# Side-chain preferences of a minibinder against thioredoxin

The surface covered by this binder consists mostly of loops, bordered by a short stretch of helix. It belongs to a thioredoxin from Lentisphaerota, and the binder is a helical miniprotein of 76 residues.

Target sequence: MSAVKHLTNSDFDAETSKGVVLVDFWAPWCGPCKMLGPILEQVAAEVGDTAIVAKVDIEENQDLAVRFKISNIPAIFILKDGAIVNQMVGMKDKTTLVNAIKNA

Starting binder sequence: SFEELIRKAQELLEKNRRNLRPVAKFFYENFPEALEEAFAFYMEWKRLGGGKISKKEYRKLSRELIRKVREKKREQ

Predicted structure:
């Protein structure tokens, strides 16, 4: 069972309104996005209950991609209590992502 | 070669107006300097109706994408 949540247009706000949430915007045809998947599973395992690690498929959730003004993928956002507190574009390693969550 | 990649890109664009996933994959694999341009093209195609886009609008978008990719190559 994956610890990484998959969010959609309909549940995004409810799922990201409290606490620290890392959100990865991706698409099935994006090679670098697919490489990031296993890294996100490791991040989720390491941070445990202190944060939610989530993904949004931009092909199925275009309204979210527009709302976050995505200009390239993978795009990673850190939300704290529903507000964007950090963003990154491109491949990132586990340590970078865990530190970004801890510093949120 | 770059021109061979462009020719393959144009072929994929011509064949895949109704489903751009193969085109997007090809651009992400072969034109790393123009990924923002490829992403913008994909999103504009989706905004204009995706597979329902008119051939005229699609050809305009496709030519602009190829132009932008060539510009990025020259800037290298």
């Amino acid at each position: 069972m994956s610890a990484v949540k998959h969010l959609t247009n309909s549940d995004f706000d409810a799922e990201t309104s409290k606490g620290v949430v890392l959100v990865d915007f991706w698409a099935p045809w994006c090679g670098p996005c697919k490489m990031l998947g296993p890294i996100l599973e490791q991040v989720a395992a390491e941070v445990g209950d202190t944060a939610i690690v989530a993904k949004v498929d931009i092909e199925e959730n275009q309204d979210l991609a527009v709302r976050f003004k995505i200009s390239n993928i993978p795009a990673i956002f850190i939300l704290k209590d529903g507000a964007i507190v950090n963003q990154m574009v491109g491949m990132k390693d586990k340590t970078t992502l865990v530190n970004a969550i801890k510093n949120a | 070669s770059f021109e061979e990649l462009i020719r393959k890109a144009q072929e994929l664009l011509e064949k895949n107006r109704r489903n751009l996933r193969p085109v997007a994959k090809f651009f992400y694999e072969n034109f790393p300097e123009a990924l923002e341009e490829a992403f913008a093209f994909y999103m504009e195609w989706k905004r204009l109706g995706g597979g329902k886009i008119s051939k005229k609008e699609y050809r305009k978008l496709s030519r602009e994408l190829i132009r932008k990719v060539r510009e990025k190559k020259r800037e290298q």

The target's loops contribute P28, W29, C30, I58, E59 and the run from I70 to I73, while its helix adds Q62, A65 and V66. The binder faces them with its second and third helices. Each design is made from, and compared with, the best so far, called the working design. All structures and outcomes are computed predictions rather than measurements.

## Y28V

The binder is changed by Y28V, and what follows for predicted binding is severe impairment. On binder helix 2, Y28 rests against target W29, C30 and I73 and hydrogen-bonds to target N72. With valine, no reliable binding arrangement emerges, probably because so short a side chain cannot span these loops.

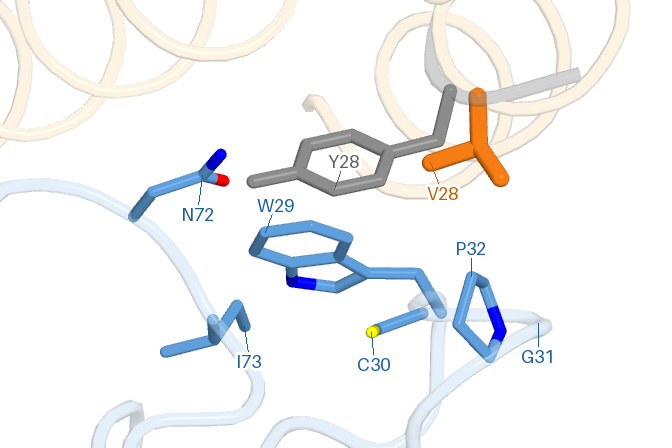
Y28V overlaid on the earlier pose, with the old side chain gray, the new one orange, and target W29, C30, N72 and I73 among the residues in blue. In every panel, a dashed line is a polar contact in that particular model; the text counts only contacts that most of the models share.

## K25R/F39L

If K25R/F39L is engineered into the binder, the target is expected to find it a far looser partner. Binder K25 only grazes target W29, whereas F39, on helix 3, lies against target W29 and I70 through I73. The variant cannot be placed with confidence. Loss of the ring is the likelier cause, although the mutations are not tested separately.

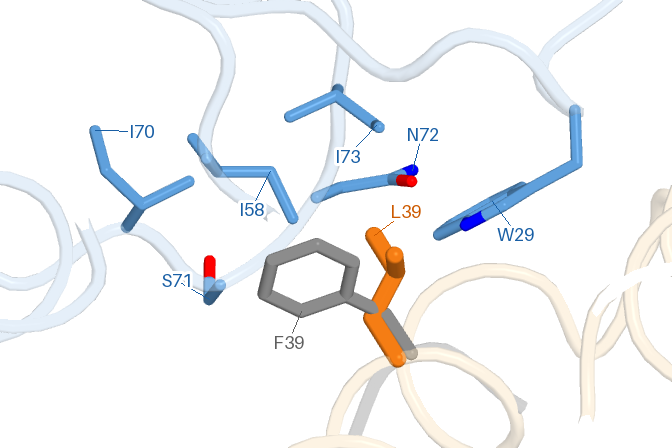
F39L overlaid on the earlier pose, beside target W29, I58 and I70 through I73.

## L35Q

With L35Q in place, the modelled target is engaged far better than by the working design. Both side chains at this helix 3 position merely brush target N72, and binder F39 loses its contact with target W29, so the contacts do not explain the gain. An amide may suit this polar edge better than a hydrocarbon. L35Q is carried forward.

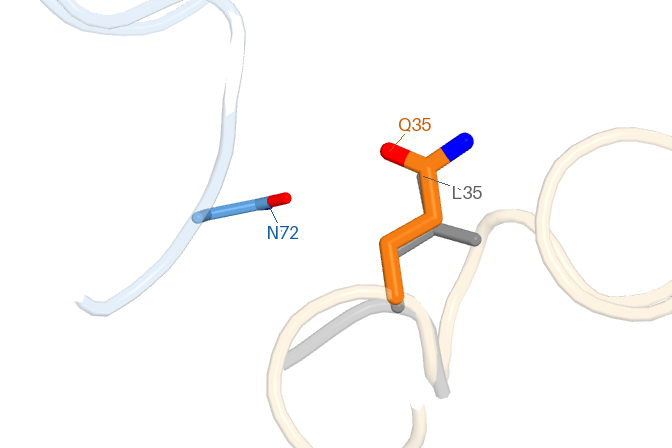
L35Q beside target N72.

## K8R

Changing the binder by K8R has essentially no net effect on predicted binding. The mutation preserves a positive charge on helix 1, where neither residue makes lasting contact with the target. K8 stays.

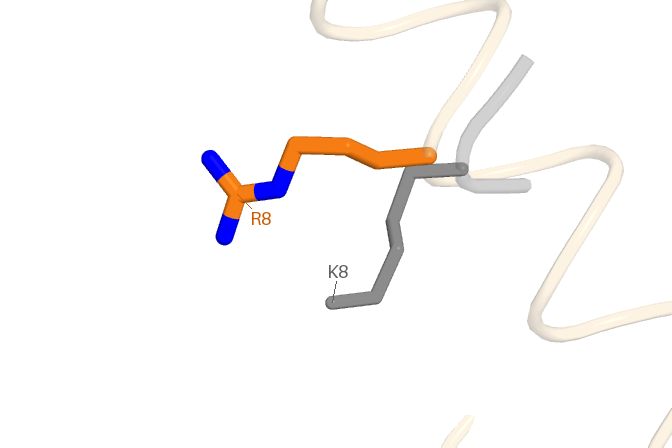
K8R, with no target residue near enough to draw.

## R18K/A24M

Given R18K/A24M, the target should find the binder a much tighter partner, according to the prediction. Binder position 18 lies in a loop and makes no steady contact either way. On helix 2, methionine replaces alanine against target W29, plausibly covering more of the indole ring with its long, flexible chain.

Nearby, binder R21 gains target P28, binder F39 regains target W29, and binder Y42 trades its packing and hydrogen bond with target E59 for contact with target I58. A24M is the likelier contributor, but it is not isolated. Both mutations join L35Q in the working design.

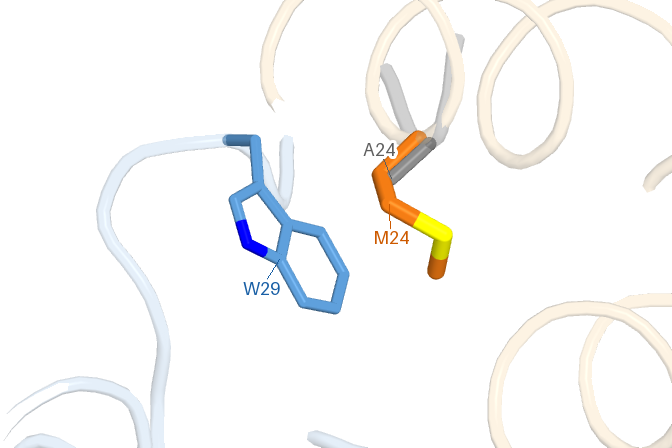
A24M beside target W29.

## F39Y

With F39Y, predicted engagement is about as good as that of the working design. Tyrosine keeps the contacts with target I70 through I73 but loses target W29 and I58. This suggests that the main requirement is an aromatic ring along the loop ending at target I73. F39 is retained.

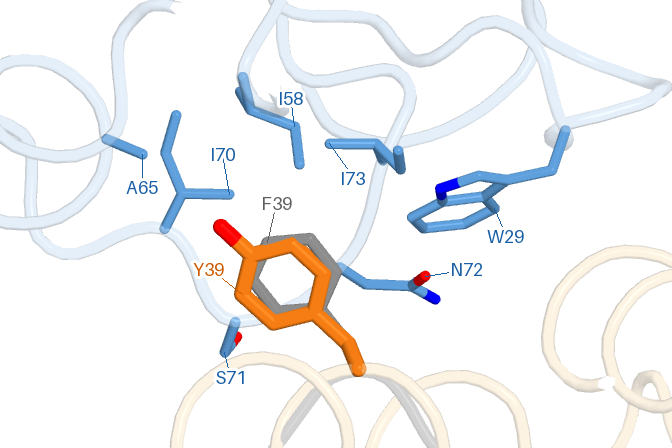
F39Y among target W29, I58, A65 and I70 through I73.

## E36F

The binder is changed by E36F, and predicted binding suffers. On helix 3, glutamate lies against target N72, whereas phenylalanine meets target S71 instead. Both are polar residues, which probably offer little to a hydrophobic ring. E36 stays.

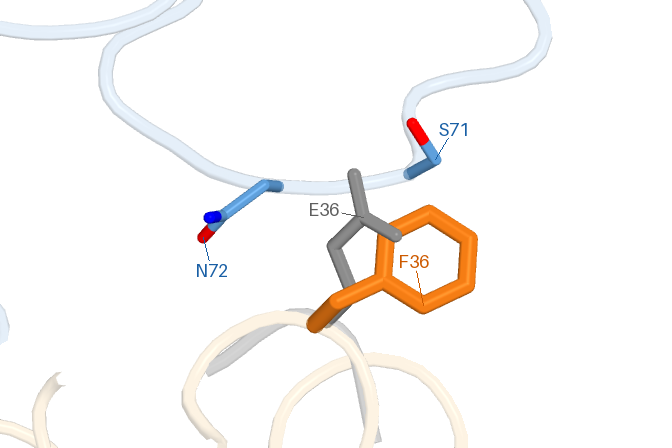
E36F beside target S71 and N72.

## R17W/K25E

If R17W/K25E is introduced, the target is expected to find a largely unchanged partner. Binder loop position 17 has no persistent contact before or after. At binder position 25, glutamate rests on target W29, which lysine only skims, but the added contact brings no evident benefit. Neither mutation is kept.

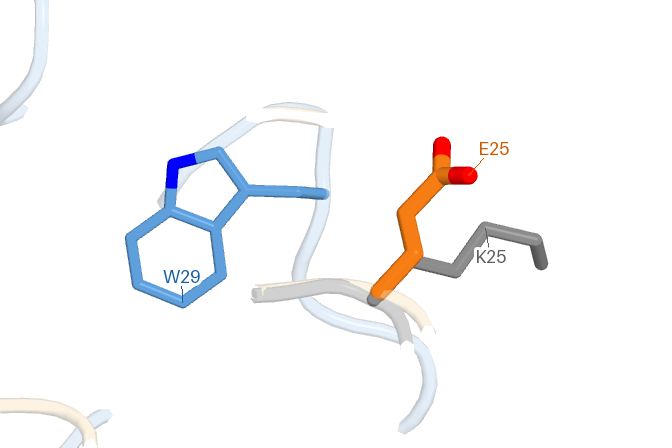
K25E beside target W29.

## M24Q/Y28A

With M24Q/Y28A in place, computed engagement falls far below that of the working design, and no dependable pose is found. Both original residues cover target W29. Glutamine makes one position polar, while alanine removes the ring that also reaches target C30, N72 and I73. Either loss could contribute, and the pair is set aside.

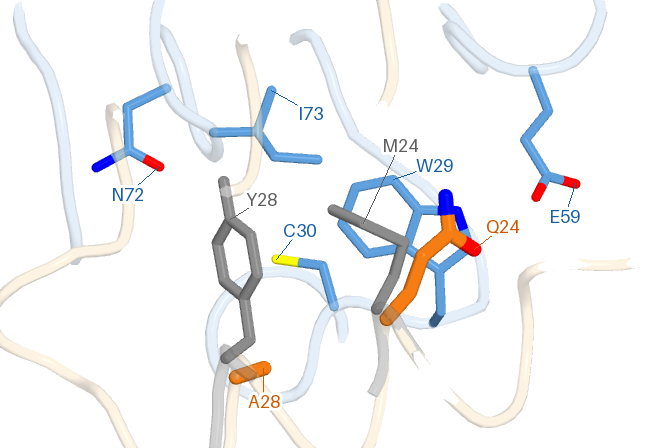
M24Q/Y28A overlaid on the earlier pose, near target W29, C30, E59, N72 and I73.

## M43R

The mutation M43R impairs predicted binding. From binder helix 3, methionine leans on target Q62, whereas arginine finds no steady partner. Binder Y42 gains a hydrogen bond to target Q62, but binder R21 loses target P28. The charged side chain may prefer solvent to the target's helix, and M43 remains.

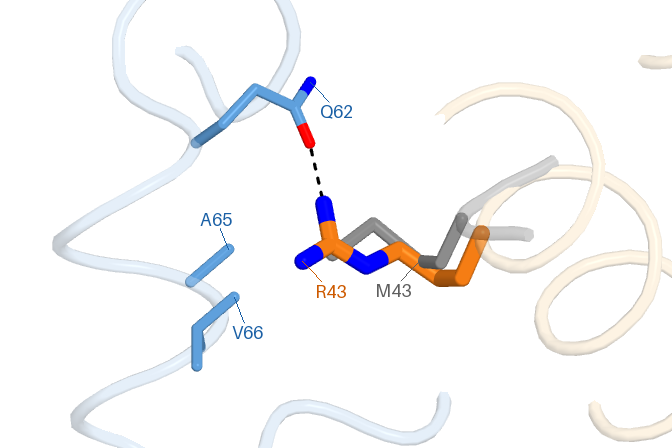
M43R near target Q62, A65 and V66.

## R21W/M43L

Engineering R21W/M43L into the binder makes it a far looser partner in the prediction. On helix 2, tryptophan keeps the contacts of R21 with target P28 and W29 but cannot form its salt bridge to target E59. Leucine gives up target Q62 and scarcely reaches target I70. Binder E36 and Y42 also lose packing, although Y42 gains a hydrogen bond to target E59. The cost cannot be assigned to one mutation, and neither is kept.

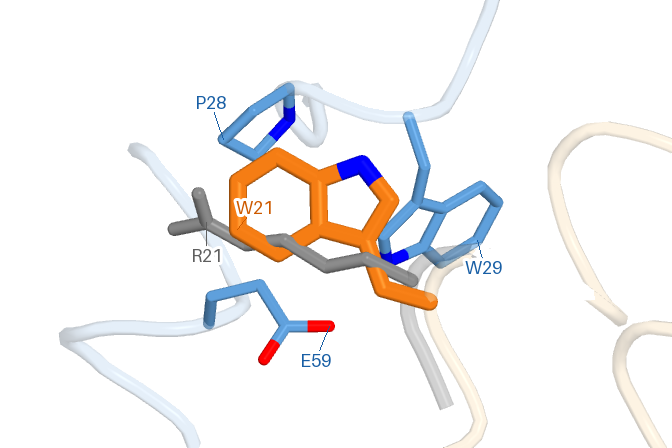
R21W beside target P28, W29 and E59.

## Y28N

With Y28N, the modelled target is engaged far worse than by the working design, and the binder's placement becomes uncertain. Asparagine can form hydrogen bonds, but presumably lacks the reach and flat surface with which tyrosine covers target W29, C30 and I73. Y28 stays.

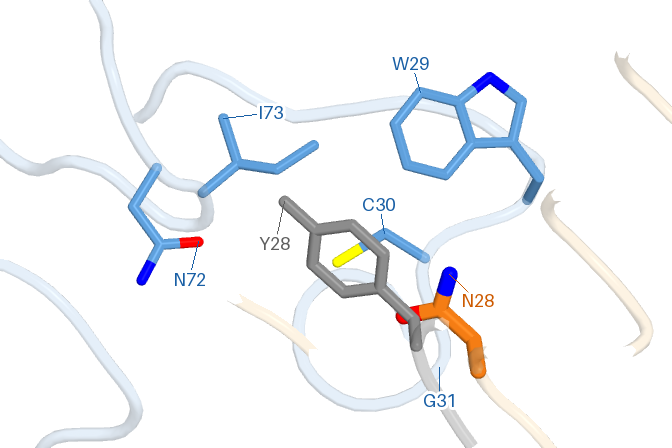
Y28N near target W29, C30, N72 and I73.

## M43W/K46Q

The binder is changed by M43W/K46Q, and weaker predicted binding follows. Tryptophan extends the contact with target Q62 to A65 and V66, while glutamine, a turn further along binder helix 3, nearly loses the hold that lysine has on target Q62. Binder Y42 exchanges target I58 for a hydrogen bond to target E59. Touching more of the target's helix thus does not ensure a gain, and the pair is dropped.

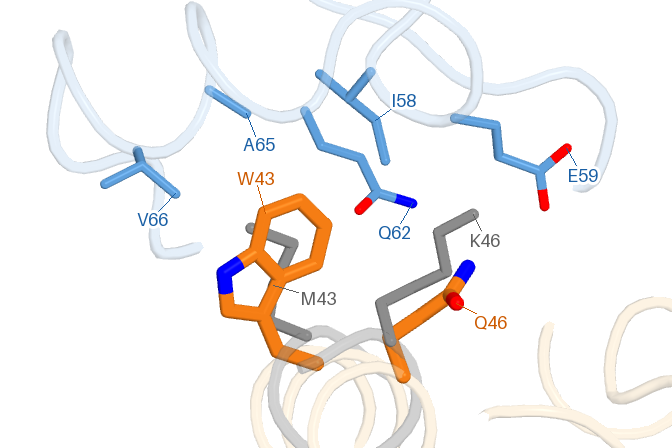
M43W/K46Q near target I58, E59, Q62, A65 and V66.

## Y28M/F39L

If Y28M/F39L is built in, the target is expected to find a much looser partner. Methionine retains only target W29, while leucine keeps target I70 through N72 but loses W29, I58 and I73. Neither reaches target I73, where both original rings converge, suggesting that hydrophobic character cannot substitute for their size and shape. Both rings are retained.

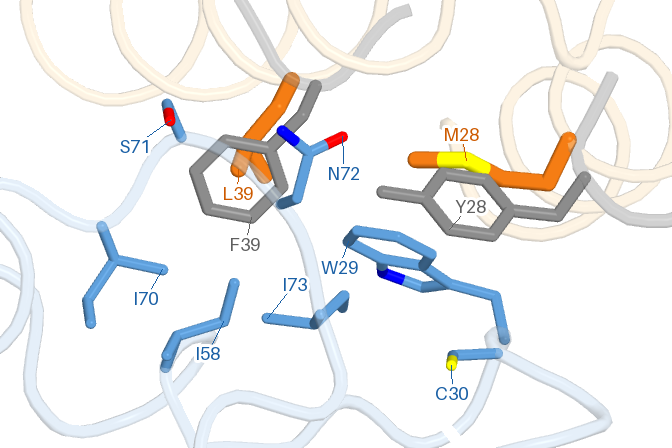
Y28M/F39L among target W29, C30, I58 and I70 through I73.

## M24V

With M24V in place, predicted engagement is worse than that of the working design. Valine still touches target W29, but binder R21, Y42 and M43 lose target P28, I58 and Q62, respectively. Target E59 gains a hydrogen bond from binder Y42 and a salt bridge from binder K46, which do not make up the difference. Methionine's length may seat the whole interface better, and M24 stays.

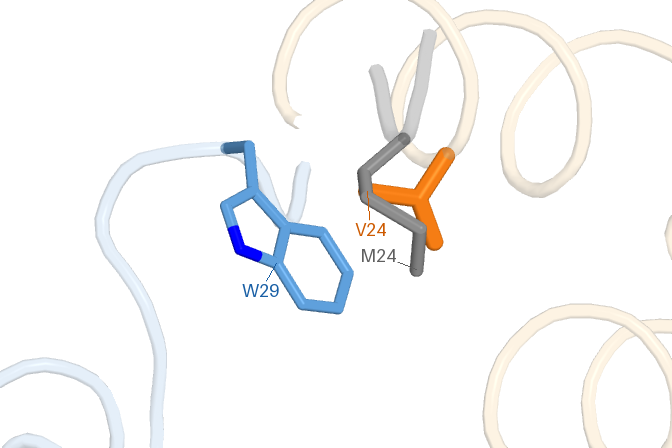
M24V beside target W29.

## Y28W/K46H

Changing the binder by Y28W/K46H has little net effect on computed binding. Tryptophan lies against target W29, N72 and I73, without tyrosine's hydrogen bond or its contact with target C30, and histidine still meets target Q62. A large ring at binder position 28 therefore seems more important than the hydroxyl, although histidine could mask a cost. The working design is unchanged.

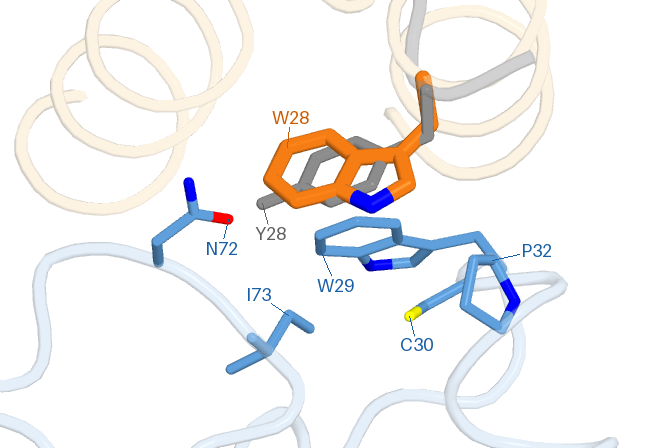
Y28W among target W29, C30, P32, N72 and I73.

## R21W/Y28V

Given R21W/Y28V, the target is predicted to find the binder a far looser partner. Tryptophan reaches target W29, I58, E59 and Q62, hydrogen-bonding to the last, but the salt bridge is gone, and valine touches only target W29. Binder M24 and F39 both leave that residue as binder K25 moves onto it. Binder Q35 gains a hydrogen bond to the backbone of target I73, but the rearrangement apparently costs more than it returns. Neither mutation is kept.

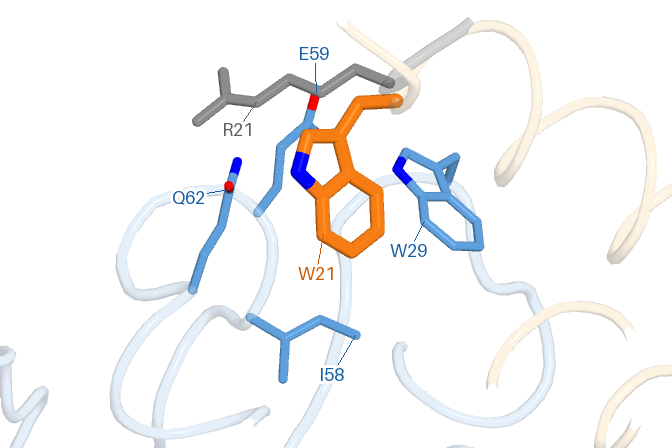
R21W near target W29, I58, E59 and Q62, with the old binder overlaid on the new pose.

## E36R

With E36R, the modelled target is engaged about as well as by the working design. Arginine lies against target N72 as glutamate does. Taken with E36F, this suggests that the position suits a flexible polar side chain of either charge. E36 is retained.

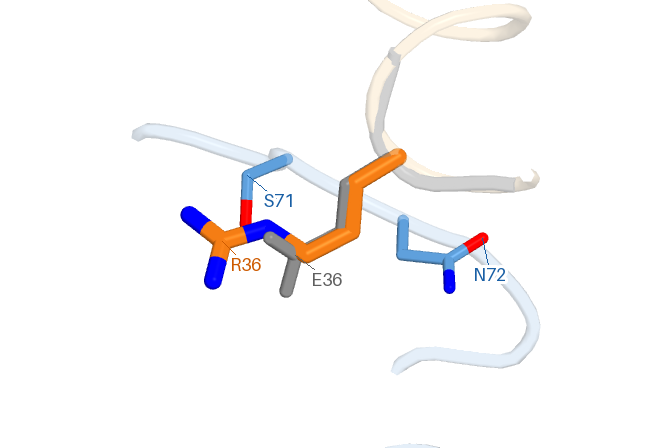
E36R beside target S71 and N72.

## R18K/A24M/L35Q and the target's preferences

The best design overall carries R18K/A24M/L35Q and is predicted to bind far better than the starting sequence, with a confidently modelled interface.

Final binder sequence: SFEELIRKAQELLEKNRKNLRPVMKFFYENFPEAQEEAFAFYMEWKRLGGGKISKKEYRKLSRELIRKVREKKREQ

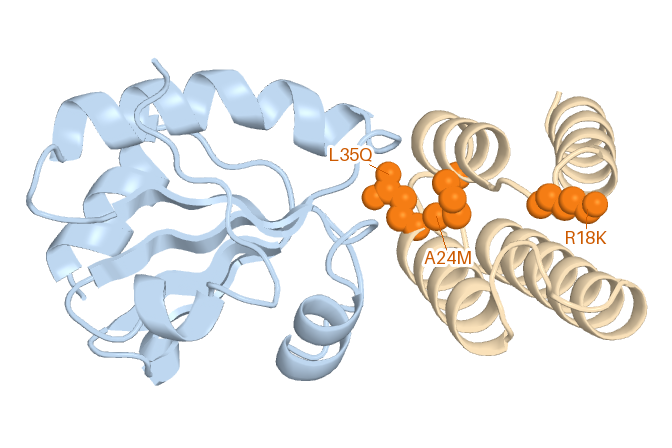
The final complex, with the target pale blue, the binder pale orange and the side chains of R18K/A24M/L35Q as orange spheres.

The predictions favor a binder that surrounds target W29 and covers the target loop from I70 to I73. Two binder rings carry this interface: tyrosine, or probably tryptophan, at 28, and phenylalanine or tyrosine at 39. Beside them, the preferred binder residues are a long, flexible methionine at 24 and, on the evidence of paired mutations, an arginine at 21 that bridges to target E59. Toward the edges of the binder, the predictions favor glutamine over leucine at 35, a polar residue at 36, and M43 and K46 against target Q62, with histidine apparently tolerated at 46.

They disfavor binders with a non-aromatic residue at 28, valine at 24, phenylalanine at 36 or arginine at 43. Tryptophan at 21, leucine at 39, and leucine or tryptophan at 43 also appear unfavorable, though each is seen only alongside another mutation. Throughout, extra hydrogen bonds do not rescue predicted binding in designs that give up several of these packing contacts.